# Nanobody replacements against a clostridial DUF5348 protein

A loop proline, touched by all three complementarity-determining regions (CDRs) of the starting nanobody, marks this site on a DUF5348 domain-containing protein from Clostridia. All structures and binding effects here are computed, not measured.

Target sequence: MREGRLGYNSSNRRYGILSSDLWIDTGLHCGECLQILMDGKWVQTRMEMDAARNWYLVGTPYRGDLEYIQARI

Starting binder: AVQLQASGGGFVQPGGSLRLSCAASGFTFSDYIMGWFRQAPGKEREFVSAIYAVGGITRYADSVKGRFTISRDNSKNTVYLQMNSLRAEDTATYYCAASDVGKYNSDSGVLYWGQGTQVTVSS

Modelled complex:
Amino acid sequence: MREGRLGYNSSNRRYGILSSDLWIDTGLHCGECLQILMDGKWVQTRMEMDAARNWYLVGTPYRGDLEYIQARI
Amino acid sequence: AVQLQASGGGFVQPGGSLRLSCAASGFTFSDYIMGWFRQAPGKEREFVSAIYAVGGITRYADSVKGRFTISRDNSKNTVYLQMNSLRAEDTATYYCAASDVGKYNSDSGVLYWGQGTQVTVSS
């Protein structure tokens, strides 16, 4: 799995994954799965957008600003 | 239609235990953060506990840490609250809550509420 941090990509208005400040994914789409680090463990979640056009991670409290969440795909 | 059916409340002496259950229907249970809130007479409803849909991650109000344990069974669409070492100040109506995202620990972040079950801790 390729690991990095979530970062907002203003060119496509999606959250992608950065490793050492290089895009390893330029932007996830709605319905795409990823793992994120929570409480010291990797958990599976899914990227979605709500009716107010905020990105969020299903089943977690993360909505709106997803910058710097440790993620892998 | 969404339904959250809480049960398991009752009368118990201080130091006793109760287990609350909340059976859910009408939404994709495995995608939701499930939680418990409580409201004593004359007080605002307050956050008690939540369990995320991912990773088995749990959160607790400071007043219940170490005494209450939240768990979930996705195969039964049910969330549980094991309440141990009960105190008089735990007396309240307990509400099951569902949030798909956001502020799971406040009323404004809850999408669906159950009817509540009464817990009374008294000598």

Numbering is sequential along each chain, not by an antibody scheme. The proline is target Pro61, met by binder Ile33, Tyr52 and Tyr104. Elsewhere the target offers nonpolar Met38 and Val43, and charged Asp39, Lys41, Arg46 and Arg63. Each trial makes one binder replacement in the parent, meaning the best design so far.

## Trial 1: D31T

The D31T variant is predicted to be a worse binder than the parent. In CDR1, Asp31 forms a salt bridge with target Arg46 and rests against target Val58. Neutral threonine cannot pair charges, a plausible cause, although the variant has no reliable pose to inspect. Asp31 stays.

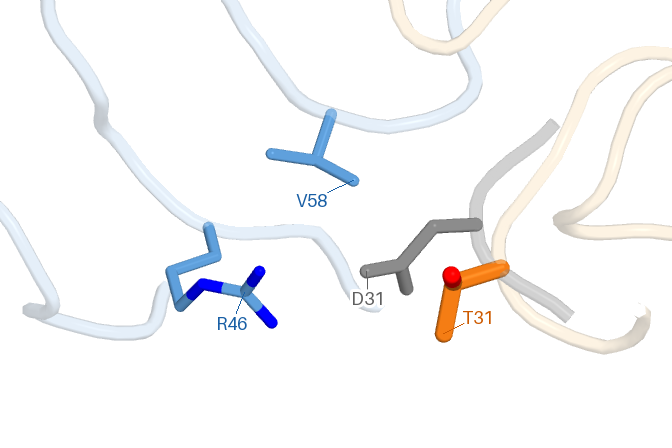
D31T beside target Arg46 and Val58, with the old side chain gray, the new one orange and target residues blue. The close-ups each come from a single predicted structure, whose polar contacts are dashed; some don't hold up in repeat predictions, and the text doesn't count them.

## Trial 2: I57K

Predicted binding decreases with I57K. In CDR2, Ile57 lies against target Met38 and Asp39. Lysine could in principle pair with that aspartate, but no dependable complex emerges. The position probably suits a nonpolar side chain, and Ile57 remains.

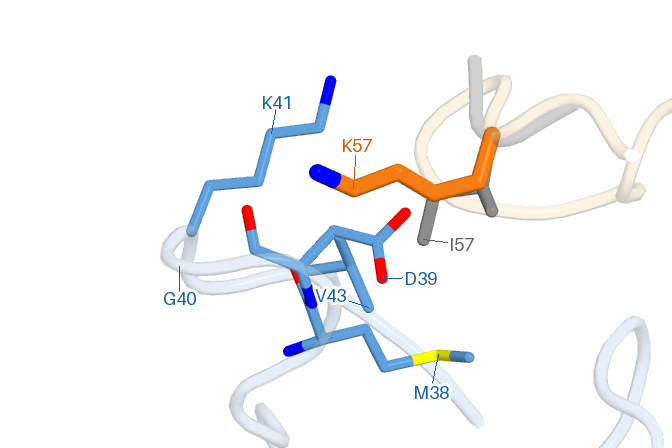
I57K laid onto the parent's pose, near target Met38, Asp39, Lys41 and Val43.

## Trial 3: Y52L

Against the parent, Y52L wins on predicted affinity by a wide margin. Leucine in this CDR2 position touches target Met38 and Pro61, as tyrosine does. Around it, binder Gly102 gains a backbone-to-backbone hydrogen bond with target Thr60, binder Val54 trades target Gly59 for Thr60, and binder Ile33 leaves Pro61. The smaller aliphatic side chain may let the loops seat better. This variant becomes the parent.

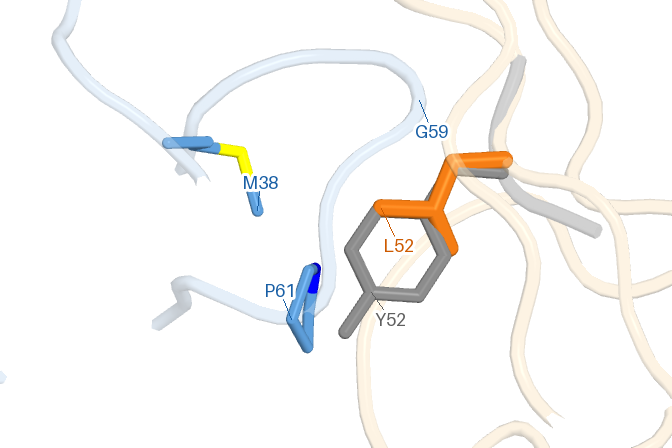
Y52L with target Met38, Gly59 and Pro61.

## Trial 4: G102T

Benchmarked against the parent, G102T ranks far lower for predicted binding. This CDR3 residue gives up its backbone bond to target Thr60 and leans on target Arg63, while binder Val54 regains target Gly59. A beta-branched residue may resist the backbone shape glycine adopts. Gly102 stays.

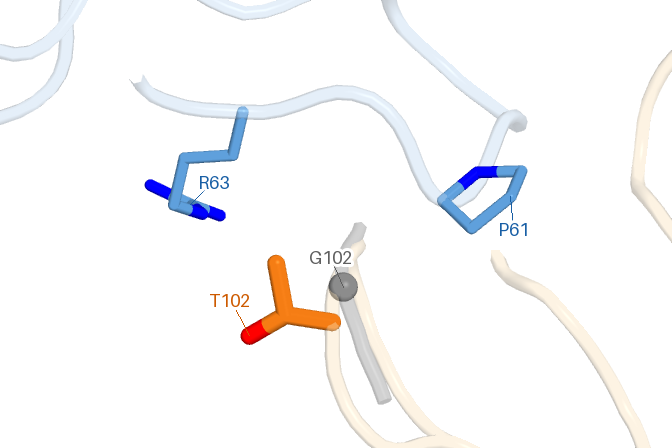
G102T near target Pro61 and Arg63.

## Trial 5: G102E

As modelled, G102E underperforms the parent. Glu102 touches target Pro61 but lacks the bond to target Thr60. Binder Ile57 and Val101 lose target Lys41 and Tyr56, respectively. New contacts, binder Val54 with target Gly59 and a backbone hydrogen bond from binder Asp100 to target Arg63, apparently fail to compensate. The parent stands.

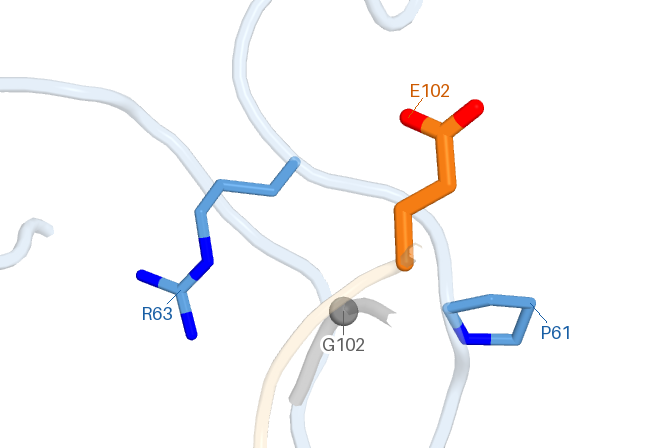
G102E near target Pro61 and Arg63.

## Trial 6: G55I

The G55I variant is expected to bind less well than the parent. In CDR2, the Gly55 backbone hydrogen-bonds to target Lys41, whereas isoleucine only grazes target Val43. Binder Ile57 picks up target Asp39 and Val43, seemingly too little to repay the lost bond. Gly55 is kept.

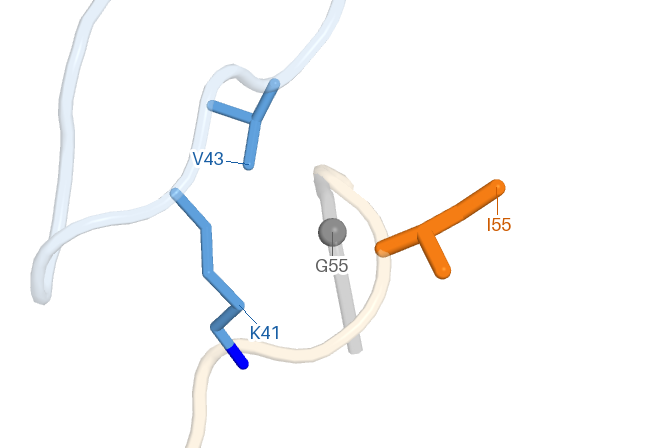
G55I beside target Lys41 and Val43.

## Trial 7: G109Q

Computed binding increases greatly with G109Q. Neither glycine nor glutamine at this CDR3 position keeps a consistent hold on the target, so the contacts do not explain the gain. An effect on loop shape is possible but unproven. The parent now carries Y52L and G109Q.

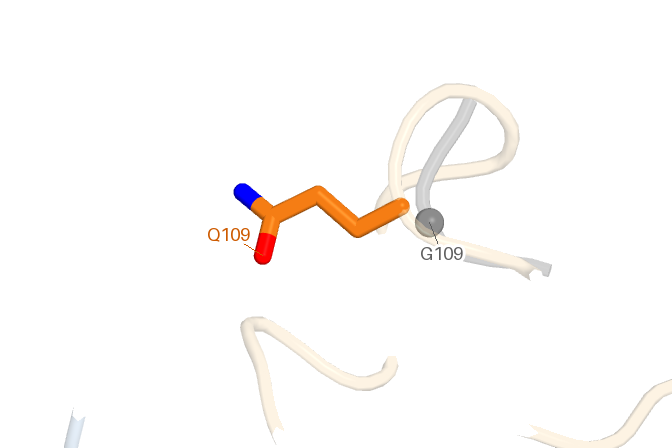
G109Q, with no target residue close enough to draw.

## Trial 8: D31N

Against the parent, D31N loses heavily on predicted affinity. Asparagine preserves the contact with target Val58 but not the salt bridge to target Arg46. Because it nearly matches aspartate in shape, the missing negative charge is the likely cause. Asp31 remains.

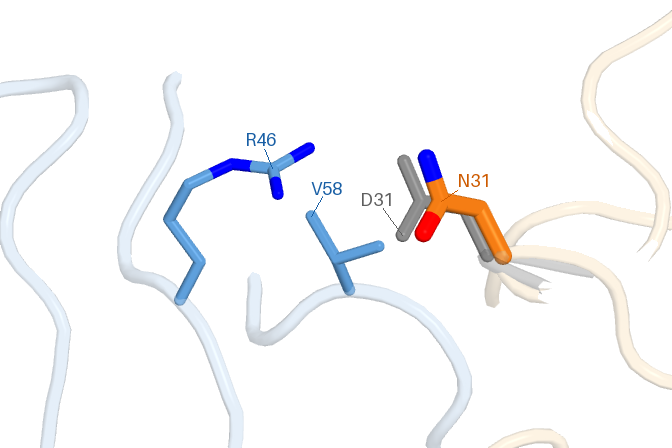
D31N beside target Arg46 and Val58.

## Trial 9: G102W

The G102W variant ranks below the parent for modelled binding. Trp102 keeps the backbone bond to target Thr60, while binder Leu52 and Asp100 gain contacts with target Thr60 and Tyr56, respectively. These contacts do not account for the decline, though loop strain might. Gly102 stays.

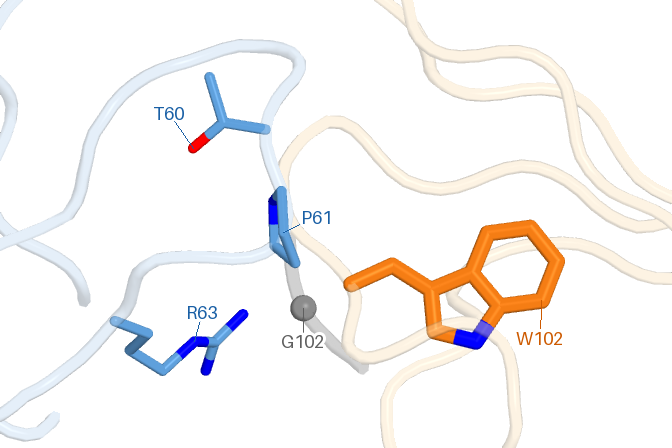
G102W with target Thr60, Pro61 and Arg63.

## Trial 10: G102L

With G102L, the binder falls far short of the parent in predicted binding. Gly102 bonds to the backbone of target Thr60, but the leucine variant cannot be placed with confidence. A need for glycine's flexibility would fit this and the earlier replacements here. The parent is unchanged.

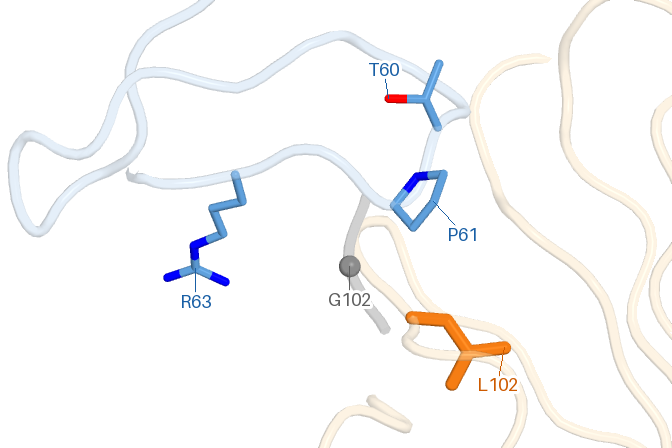
G102L with target Thr60, Pro61 and Arg63.

## Trial 11: V54I

The V54I variant is computed to be a much poorer binder than the parent. In CDR2, Val54 nestles among target Val43, Thr45 and Thr60. Isoleucine adds just one methylene group, yet yields no trustworthy pose, suggesting that the space is already full. Val54 is retained.

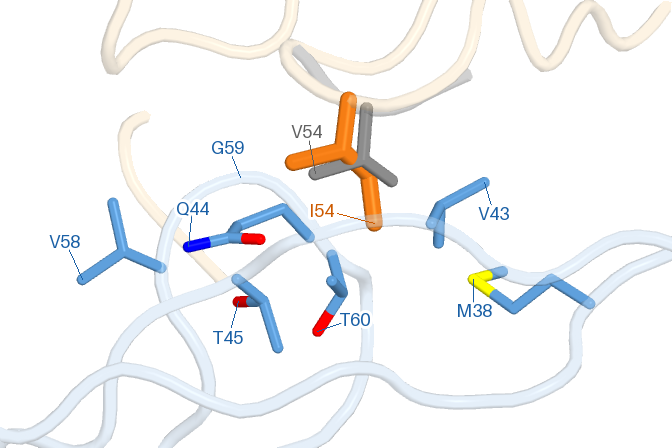
V54I among target residues including Val43, Thr45, Gly59 and Thr60.

## Trial 12: V101G

Predicted binding increases with V101G. In CDR3, Val101 sits against target Tyr56 and Arg63, whereas glycine hydrogen-bonds to that arginine through its backbone. Neighbouring binder Asp100 now packs against the tyrosine and forms a salt bridge with the arginine. Removing a side chain appears to admit a better partner for both. V101G joins the parent.

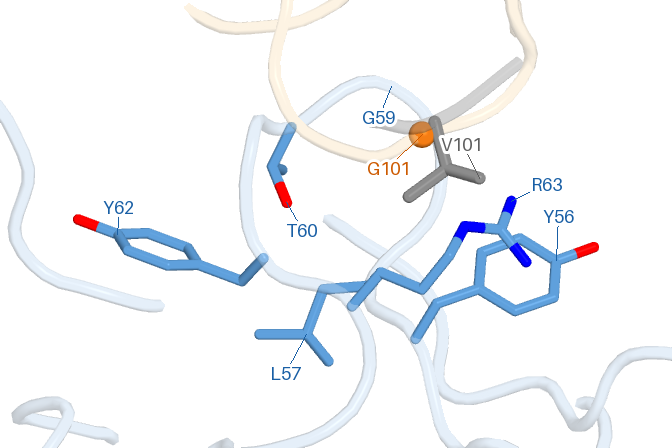
V101G near target Tyr56, Gly59, Thr60 and Arg63.

## Trial 13: G101Q

Against the parent, G101Q loses on modelled affinity by a large margin. Glutamine touches target Tyr56 and Arg63 and hydrogen-bonds to the latter, but binder Asp100 loses its Tyr56 packing and Arg63 salt bridge. Like valine, glutamine seems to compete with its own neighbour. Gly101 stays.

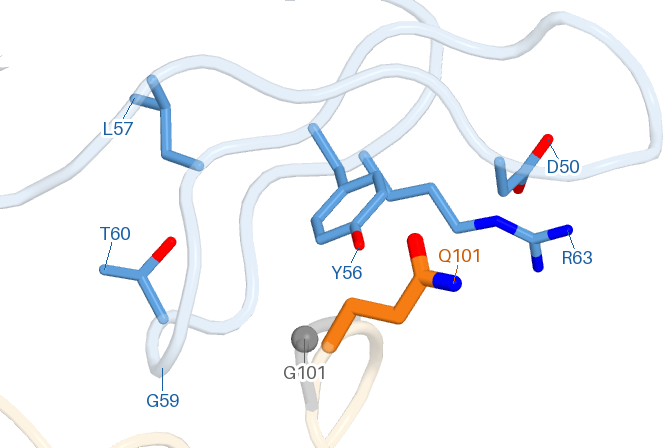
G101Q near target Asp50, Tyr56 and Arg63.

## Trial 14: A53L

Compared with the parent, A53L ranks far lower for predicted binding. Both residues at this CDR2 position touch target Gly59 and bond to its backbone. The only loss is binder Val54's contact with target Thr60. Added bulk may nudge the loop, though the contacts hardly explain so large a drop. Ala53 remains.

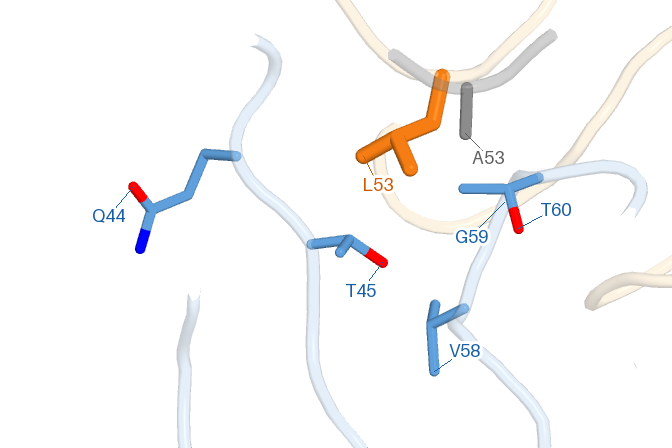
A53L beside target Thr45, Val58, Gly59 and Thr60.

## Trial 15: G102Y

The G102Y binder is predicted to underperform the parent. Tyr102 lies against target Arg63, without the backbone bond to target Thr60. Binder Asp100 loses its hydrogen bond and packing with target Tyr56, plus its backbone bond with target Gly59. It gains a backbone bond to Arg63, and binder Val54 picks up Gly59. CDR3 appears to settle less favorably, and Gly102 is kept.

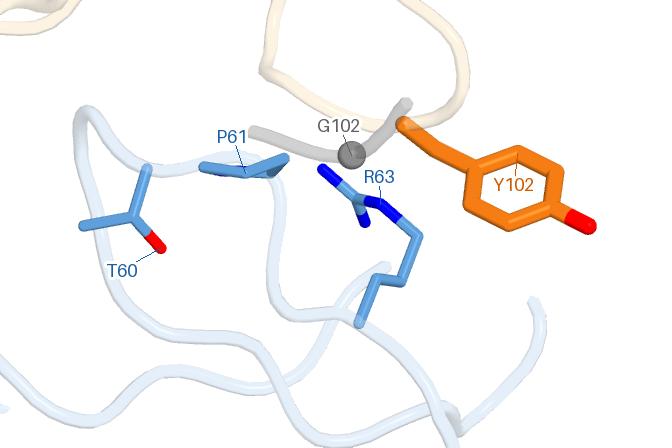
G102Y with target Thr60, Pro61 and Arg63.

## Trial 16: I57V

The I57V variant is modelled as a weaker binder than the parent. Ile57 here reaches target Met38 and Lys41, while valine merely brushes target Asp39. Nonpolar character alone seems insufficient without the length to span the gap. Ile57 stays.

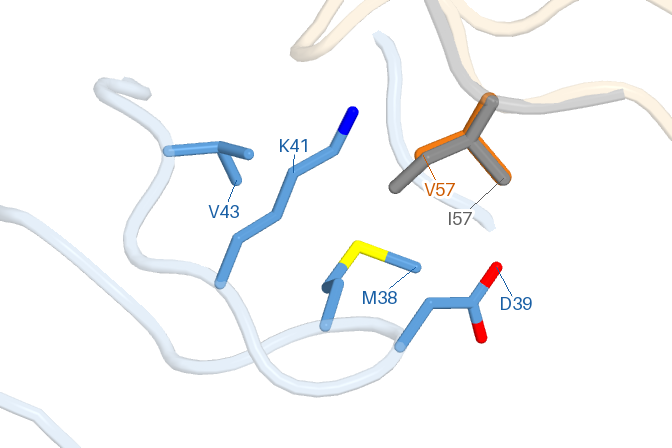
I57V near target Met38, Asp39, Lys41 and Val43.

## Trial 17: L52H

Expected binding decreases sharply with L52H. Leu52 covers target Met38 and Pro61, whereas the histidine variant finds no convincing placement. Taken with tyrosine, this suggests that the nonpolar patch prefers an aliphatic chain to a flat ring bearing polar atoms. Leu52 remains.

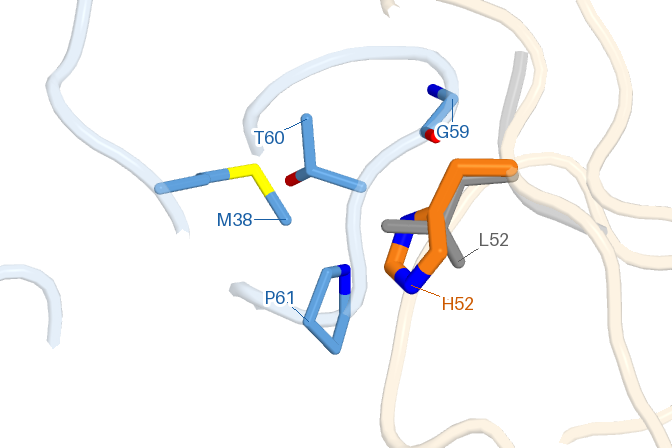
L52H with target Met38, Gly59, Thr60 and Pro61.

## Trial 18: G101Y

Against the parent, G101Y loses on predicted affinity. In place of glycine's backbone bond to target Arg63, tyrosine touches target Asp50, Tyr56 and Arg63 and hydrogen-bonds to Asp50. Binder Asp100 again forfeits its Tyr56 packing and Arg63 salt bridge, which probably outweigh the additions. Gly101 is retained.

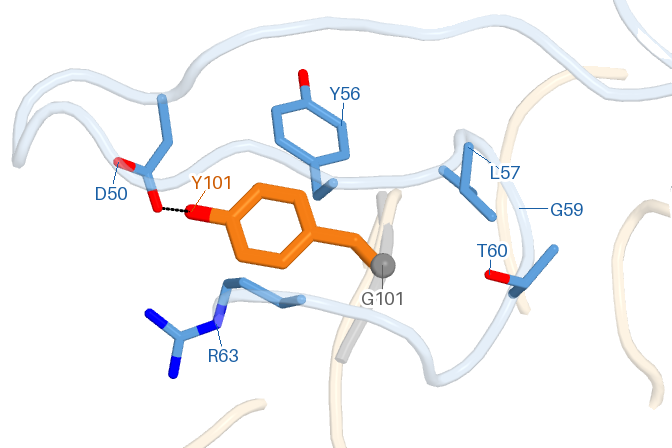
G101Y near target Asp50, Tyr56 and Arg63.

## Y52L, V101G and G109Q together

The best design overall carries these three replacements. It ranks far above the start for predicted binding, and its interface is modelled with confidence.

Final binder: AVQLQASGGGFVQPGGSLRLSCAASGFTFSDYIMGWFRQAPGKEREFVSAILAVGGITRYADSVKGRFTISRDNSKNTVYLQMNSLRAEDTATYYCAASDGGKYNSDSQVLYWGQGTQVTVSS

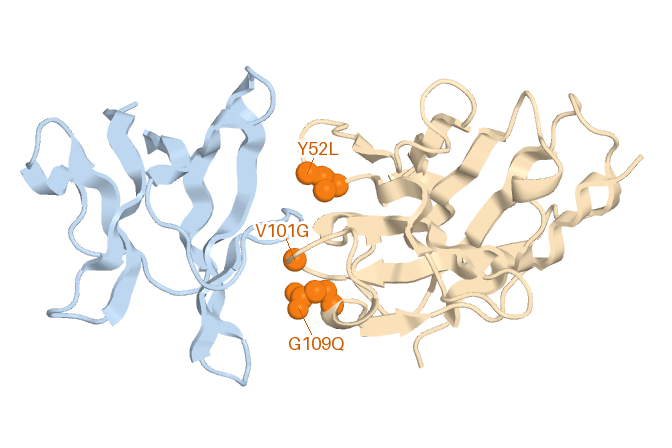
The whole final complex, with the target pale blue, the binder pale orange and the side chains that differ from the start as orange spheres.

## What the target wants

The predictions favor closely sized aliphatic side chains in the binder's CDR2: Leu52 on target Met38 and Pro61, Val54 on target Val43 and Thr60, and Ile57 on target Met38 and Lys41. Small binder residues supply backbone hydrogen bonds, with Ala53, Gly55, Gly101 and Gly102 meeting target Gly59, Lys41, Arg63 and Thr60, respectively.

They also favor negative charge opposite the target's arginines, binder Asp31 for Arg46 and binder Asp100 for Arg63. Binder Gln109 is preferred to glycine for reasons the contacts leave open. Binder Ile33 and Tyr104 cover the target loop from Gly59 to Pro61, and binder Arg59 pairs with target Asp39, but no trial varies these three.

In the binder, the predictions argue against neutralizing position 31, placing polar rings at 52, enlarging 53, 54 or 55, and shortening or adding positive charge to 57. At 101 and 102, every side chain tried is predicted to bind less well than glycine, even when it adds contacts of its own.